The binder covered a patch of β-sheet and its flanking loops on Rpo8, a DNA-directed RNA polymerase subunit from Ignisphaera aggregans. Aromatic and aliphatic side chains made up much of this surface, with polar and charged groups among them. The binder was a 63-residue minibinder that presented its own strands and loops.

Target sequence: MECGGDVVSVELKCSVSDVEDSYIPGVKIITMQCDRGQIKMDIHRDLNPVEKGGTINVGIYKYKPDYVKGVDFVAHGYVVTKRRQDGITKIYISLWGYIVIISTSDDTIESMFGPMDKVYIKLWK

Starting design: MTVEEIIKELEKKGYTLSYHIKETPPPYTDFLVFYKKDDEGAYALEVFVDKNGKPSYYLNRLN

Predicted complex (target, then binder):
């Protein structure tokens, strides 16, 4: 029997646990603790919608999501690789030089991504 | 070239290594991201290195 339908999106509710400077001038590295894992990402300081202690929604999509222009952060990229160790999967995404790392034990999220898959990352309040 | 030699050569050219991810999917063994800013702009250089040490370079403008 052929089962159609792949998981094509995931949305997480996150709290920002850290904001630090990148080696890339003008870029922040934000670390977010989410309901289904951790997300660490590079983001230009002028595009960063959050502060340490703030909350944000994060979506990862295999299609271009709807978004509020001028309000939401949306960026396109691709999956570089994924690693599994001790029940935790790390998914590395490049936004063409800005890196996003998703760390999760959620098998649905893990199964969504394959190497070189094209994805969109969205941050909204 | 080895991955170490690639890094040293790019650093000589003004690139700063931002990420080094190992065990990338075949045929690659390494993925590197470098940053450079000059009077023309800011750039990310992405490098995939295959199992034979051959690099593939992808330059992206950040601004």
């Amino acid at each position: 029997m052929e089962c159609g339908g792949d998981v094509v999106s995931v949305e997480l509710k996150c709290s920002v646990s850290d904001v630090e400077d990148s080696y890339i001038p003008g870029v922040k590295i934000i670390t977010m603790q989410c309901d289904r894992g951790q997300i660490k990402m590079d983001i230009h300081r002028d595009l960063n919608p959050v502060e340490k202690g703030g909350t944000i929604n994060v979506g990862i999509y295999k299609y271009k999501p709807d978004y509020v222009k001028g309000v939401d952060f949306v960026a396109h990229g691709y999956v570089v690789t994924k690693r599994r160790q001790d029940g935790i999967t790390k998914i590395y995404i490049s936004l063409w030089g800005y890196i996003v790392i998703i760390s999760t034990s959620d098998d649905t999220i893990e199964s969504m991504f394959g190497p070189m898959d094209k994805v969109y990352i969205k941050l909204w309040k | 070239m080895t991955v170490e030699e690639i890094i040293k050569e790019l650093e000589k050219k003004g690139y700063t290594l931002s990420y080094h991810i190992k065990e990338t999917p075949p045929p690659y063994t390494d993925f590197l991201v470098f940053y450079k800013k000059d009077d023309e702009g800011a750039y990310a250089l992405e490098v995939f290195v295959d199992k034979n040490g051959k690099p593939s370079y992808y330059l992206n403008r950040l601004n």

All structures and effects on binding described here were computed predictions, not measurements. Every substitution was made in the binder, on the running best of the time.

## Trial 1: L62I

After the loop substitution L62I, predicted affinity held about level. Like leucine, isoleucine lay against target Y98, and an added backbone hydrogen bond to that residue brought no evident benefit. The starting design remained the running best.

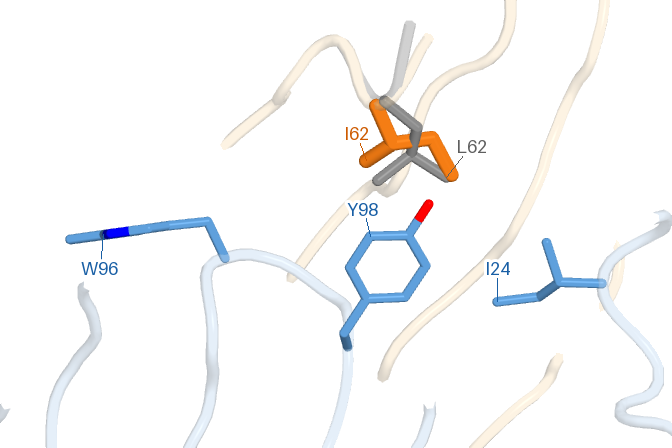
L62I near target I24, W96 and Y98, with the old side chain gray, the new one orange and target residues blue. These views use one predicted model apiece and draw its polar contacts as dashes; the discussion ignores those that don't recur across predictions.

## Trial 2: Y19R, F31L and L62I

Together, Y19R, F31L and L62I appeared detrimental to predicted binding and were dropped. Y19, on strand 1, had hydrogen-bonded to target D42 and touched target I99, while F31, on strand 2, had rested on target V80. The variant could not be placed reliably, so its new contacts were unknown.

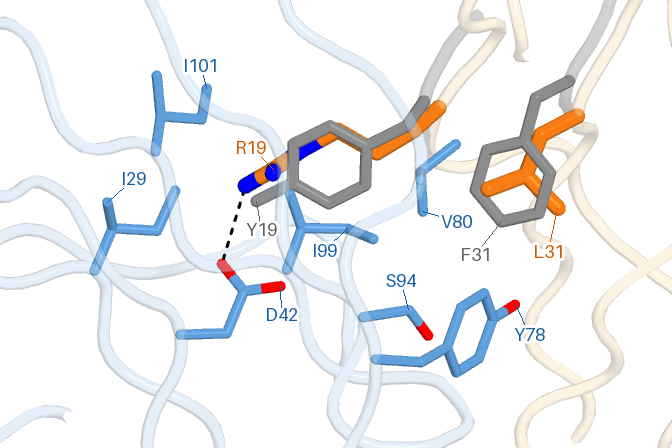
Y19R and F31L near target D42, V80 and I99.

## Trial 3: F31N and E46K

The computed estimate was that F31N with E46K weakened binding. E46, on strand 3, had hydrogen-bonded to the target's Y78, S94 and G97 backbone. Lysine cannot accept such bonds, and asparagine lacks the nonpolar ring of F31. Either might have mattered, but the binding geometry was uncertain. Neither was kept.

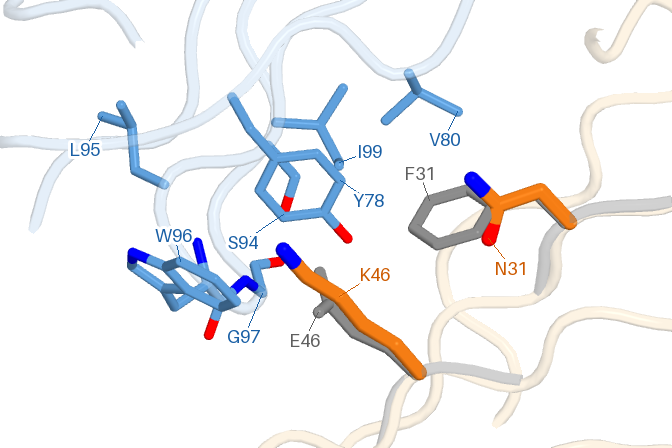
F31N and E46K, laid onto the earlier design's pose, near target Y78, V80 and S94.

## Trial 4: I21E, T24Q and L62F

For I21E, T24Q and L62F, the predicted consequence was a loss of binding strength, and all were discarded. On strand 1, I21 had leaned on target Y92, a contact that a charged glutamate might suit poorly. Without a dependable model of the complex, its effect and those of the two loop substitutions remained unresolved.

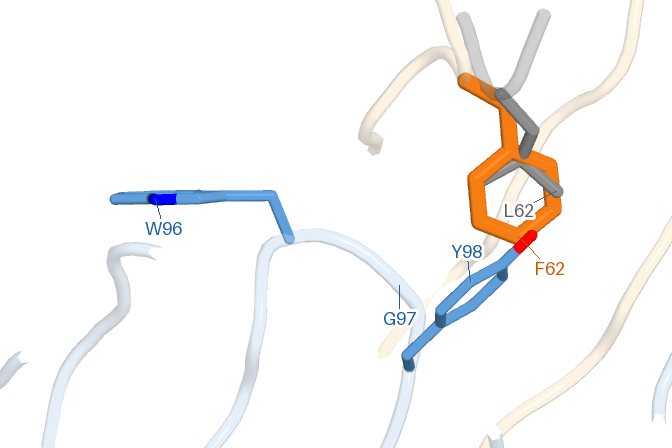
L62F near target W96, G97 and Y98.

## Trial 5: E23S, Y35M and E46V

Next came E23S, Y35M and E46V. They hurt predicted binding and were set aside. Loop residue E23 had met target R83, and Y35, on strand 2, had covered target I24 and P25. Valine could not reproduce the hydrogen bonds of E46, but no trustworthy arrangement emerged to show what took their place.

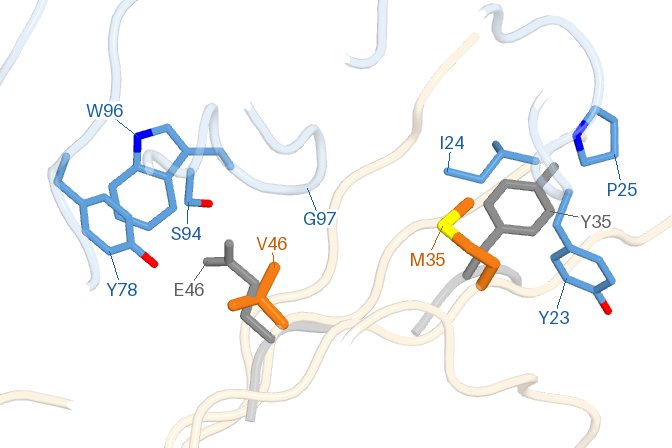
E46V and Y35M near target I24, P25, Y78 and S94.

## Trial 6: V33Q and F48W

As a result of V33Q and F48W, predicted affinity decreased. V33, on strand 2, had fitted against target G97 and I99, and F48, on strand 3, against target Y78. Added polarity or bulk may have spoiled the fit, although the variant's placement was doubtful. The starting design still led.

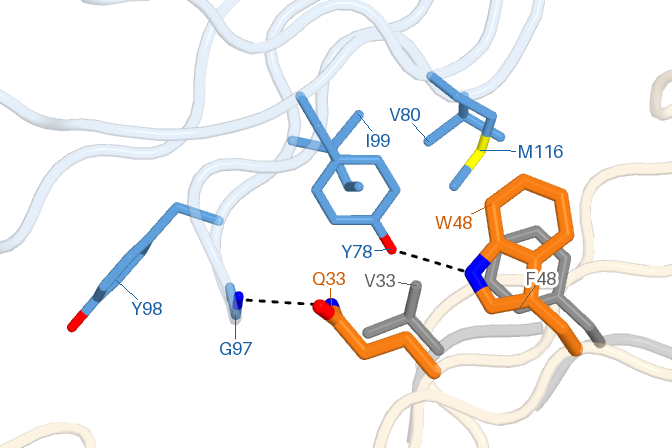
V33Q and F48W near target Y78, G97 and I99.

## Trial 7: P25S

P25S appeared beneficial to modelled binding. The loop proline had rested against target T81 and P115. Serine kept the latter contact and hydrogen-bonded to target T81 through both backbone and side chain, while binder T24 settled against the same threonine. Serine's amide hydrogen and hydroxyl, both absent from proline, probably explained the gain. This variant became the running best.

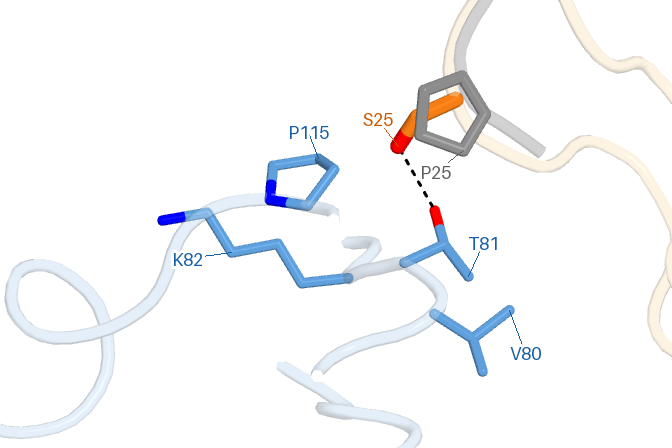
P25S near target T81 and P115.

## Trial 8: S18V and K22P

The prediction was that S18V with K22P, both on strand 1, greatly strengthened binding. Serine had touched target Y23, whereas valine also reached target I24. Proline retained lysine's backbone hydrogen bond to target R83 and may have stiffened the chain. Both were carried forward, their separate contributions unknown.

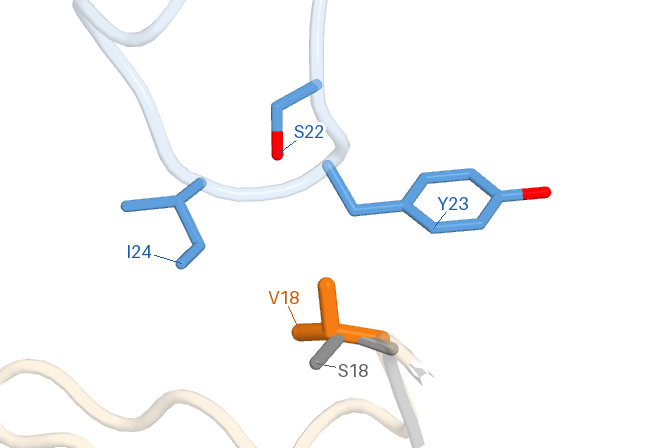
S18V near target S22, Y23 and I24.

## Trial 9: L62I

When L62I was tried on this new background, the computed consequence was no real difference. Leucine now touched target I24 and Y98, and isoleucine only Y98, suggesting that the extra contact mattered little. L62 stayed.

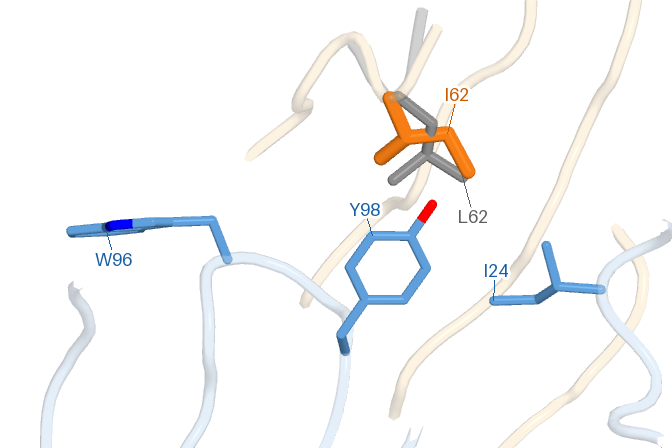
L62I near target I24, W96 and Y98.

## Trial 10: L17F, T24I and A44L

This trial combined L17F, T24I and A44L. They helped predicted binding, giving a new running best. On strand 3, A44 had only grazed the target, whereas leucine reached across target I24, G97 and Y98. Isoleucine at loop position 24 added target V80 to the existing T81 contact, and binder F31 gained target I99. Position 17, on strand 1, still only brushed target Y23. Fuller nonpolar packing was the likely cause, though no substitution was isolated.

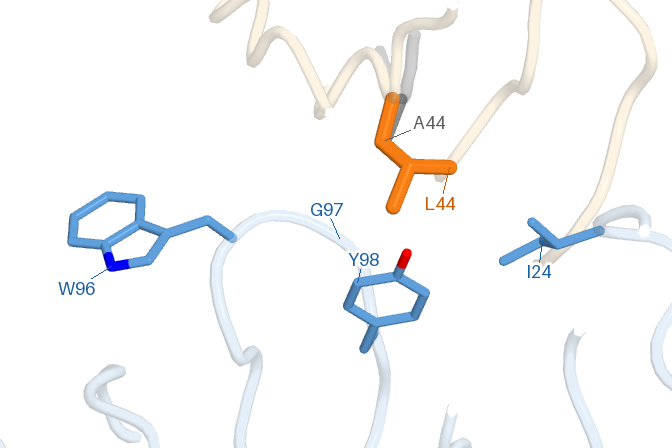
A44L near target I24, G97 and Y98.

## Trial 11: F31I

With F31I, predicted affinity fell sharply. The phenylalanine ring had spanned target V80 and I99, but isoleucine merely skimmed target Y78 and V80. Binder S25 also traded its hydrogen bonds with target T81 for bonding to the V80 backbone, suggesting that the ring helped seat the nearby loop. F31 was retained.

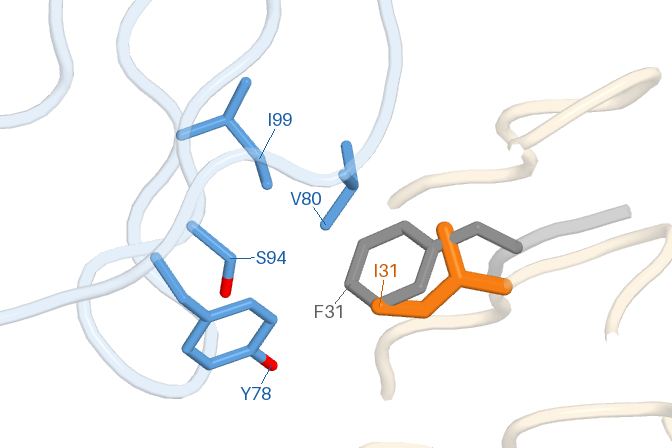
F31I near target Y78, V80 and I99.

## Trial 12: V18F and Y19N

V18F with Y19N appeared highly detrimental to predicted binding, and neither was kept. Position 18 touched target I24 before and after. Asparagine still met target I99 but lost tyrosine's hydrogen bond to target D42, plausibly because it was too short. Binder F31, V33 and L44 also lost contacts, a disturbance that either substitution could have caused.

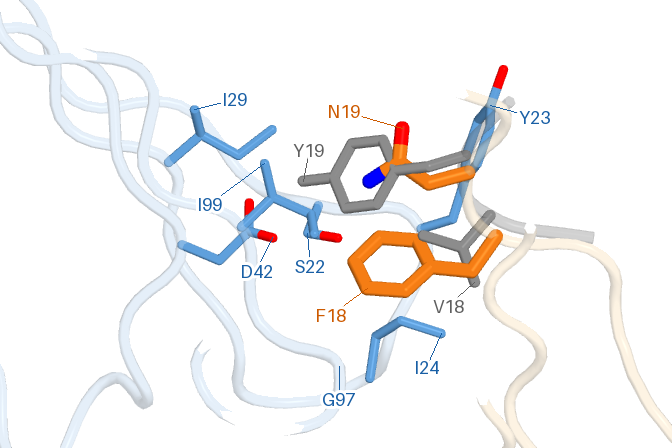
V18F and Y19N near target I24, D42 and I99.

## Trial 13: F31L

F31L was estimated to weaken binding. Leucine kept the contact with target V80 but not I99, and binder S25 again lost its hydrogen bonds to target T81. The surviving packing might explain why leucine cost less than isoleucine. The running best kept phenylalanine.

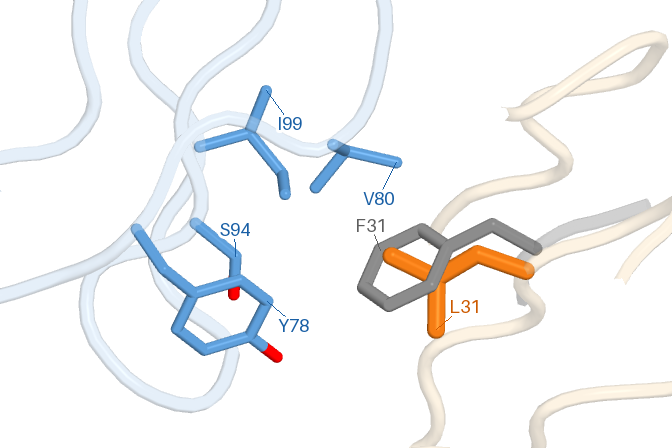
F31L near target V80 and I99.

## Trial 14: Y19R, P27G and E46D

For Y19R, P27G and E46D, the modelled consequence was a loss in affinity. Arginine replaced tyrosine's hydrogen bond to target D42 with a salt bridge, and aspartate still bonded to target Y78 and S94 but packed less extensively than glutamate. Loop position 27 made no lasting contact in either form, yet binder S25 lost its bonds to target T81. The salt bridge apparently could not offset these changes, and the set was dropped.

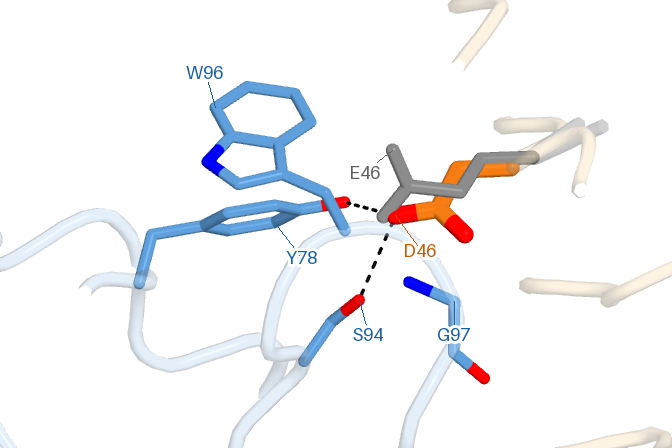
E46D near target Y78, S94, W96 and G97.

## Trial 15: P22E, V33I and L62I

P22E, V33I and L62I were tried together. They hurt predicted binding and were not retained. Each position kept its contacts, while binder F31 shifted from target I99 to S94. The contacts explained little, though losing proline's rigidity was one possible cause.

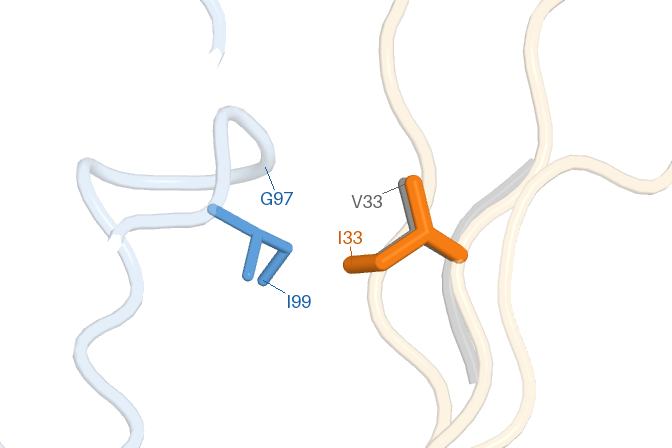
V33I near target G97 and I99.

## Trial 16: P22W

As a result of P22W, computed affinity decreased. The backbone hydrogen bond to target R83 survived, but that between binder S25 and target T81 did not. This supported the inference that proline, which stayed, organized the following loop.

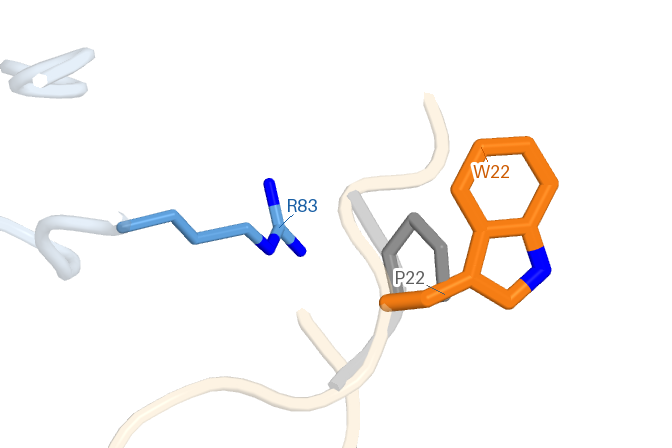
P22W near target R83.

## Trial 17: E46L

E46L appeared harmful to predicted binding. Leucine still lay against target W96 and G97 but could not hydrogen-bond to target Y78 and S94. Those hydroxyls probably needed a polar partner. Glutamate was kept.

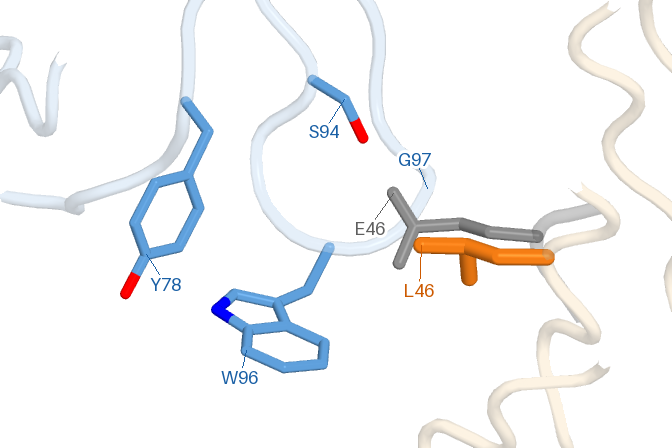
E46L near target Y78, S94, W96 and G97.

## Trial 18: I24H

The prediction was that I24H, in the binder's loop, greatly weakened binding. Isoleucine had covered target V80 and T81, whereas histidine met only V80. A flat, polar ring presumably fitted less well than a branched aliphatic chain, and the substitution was not adopted.

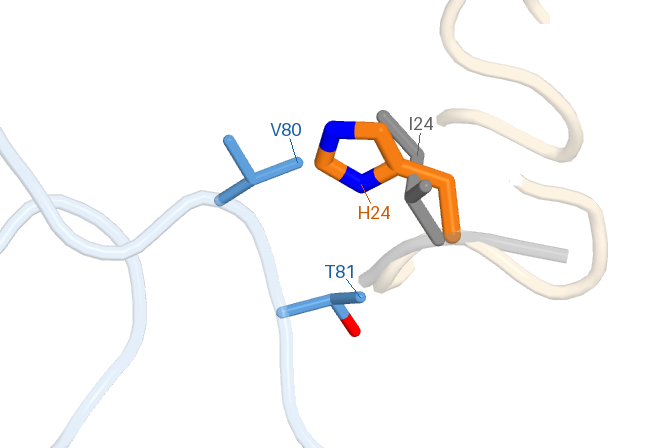
I24H near target V80 and T81.

## The resulting design

The overall best came from trial 10. It carried S18V, K22P, P25S, L17F, T24I and A44L, had a confidently modelled interface, and was predicted to bind far better than the start.

Final design: MTVEEIIKELEKKGYTFVYHIPEISPPYTDFLVFYKKDDEGAYLLEVFVDKNGKPSYYLNRLN

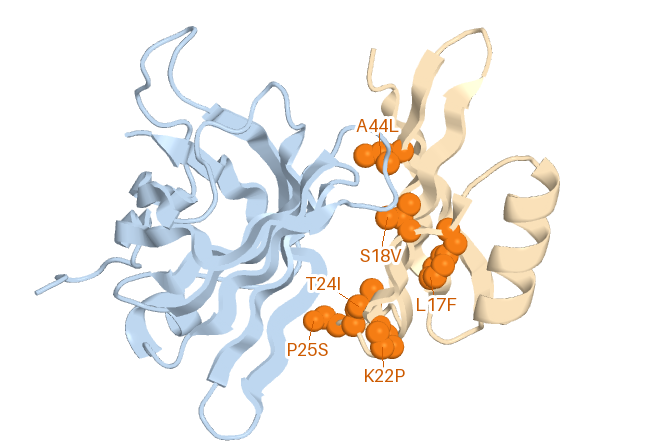
The final complex, with the target pale blue, the binder pale orange and side chains that differ from the start as orange spheres.

The predictions favored broad nonpolar coverage. The clearest preferences were an aromatic binder F31 over target V80 and I99, and a branched binder I24 against target V80 and T81. Binder V18 and L44 covered target I24, although each arrived alongside other substitutions. Position 62 accepted leucine or isoleucine.

Among these contacts, the predictions favored well-placed polar groups: binder E46 for target Y78 and S94, binder S25 for target T81 and, less certainly, binder Y19 for target D42. Proline at position 22 seemed to support the loop. They disfavored aliphatic replacements for F31, histidine at 24, tryptophan at 22 and removal of the carboxylate at 46.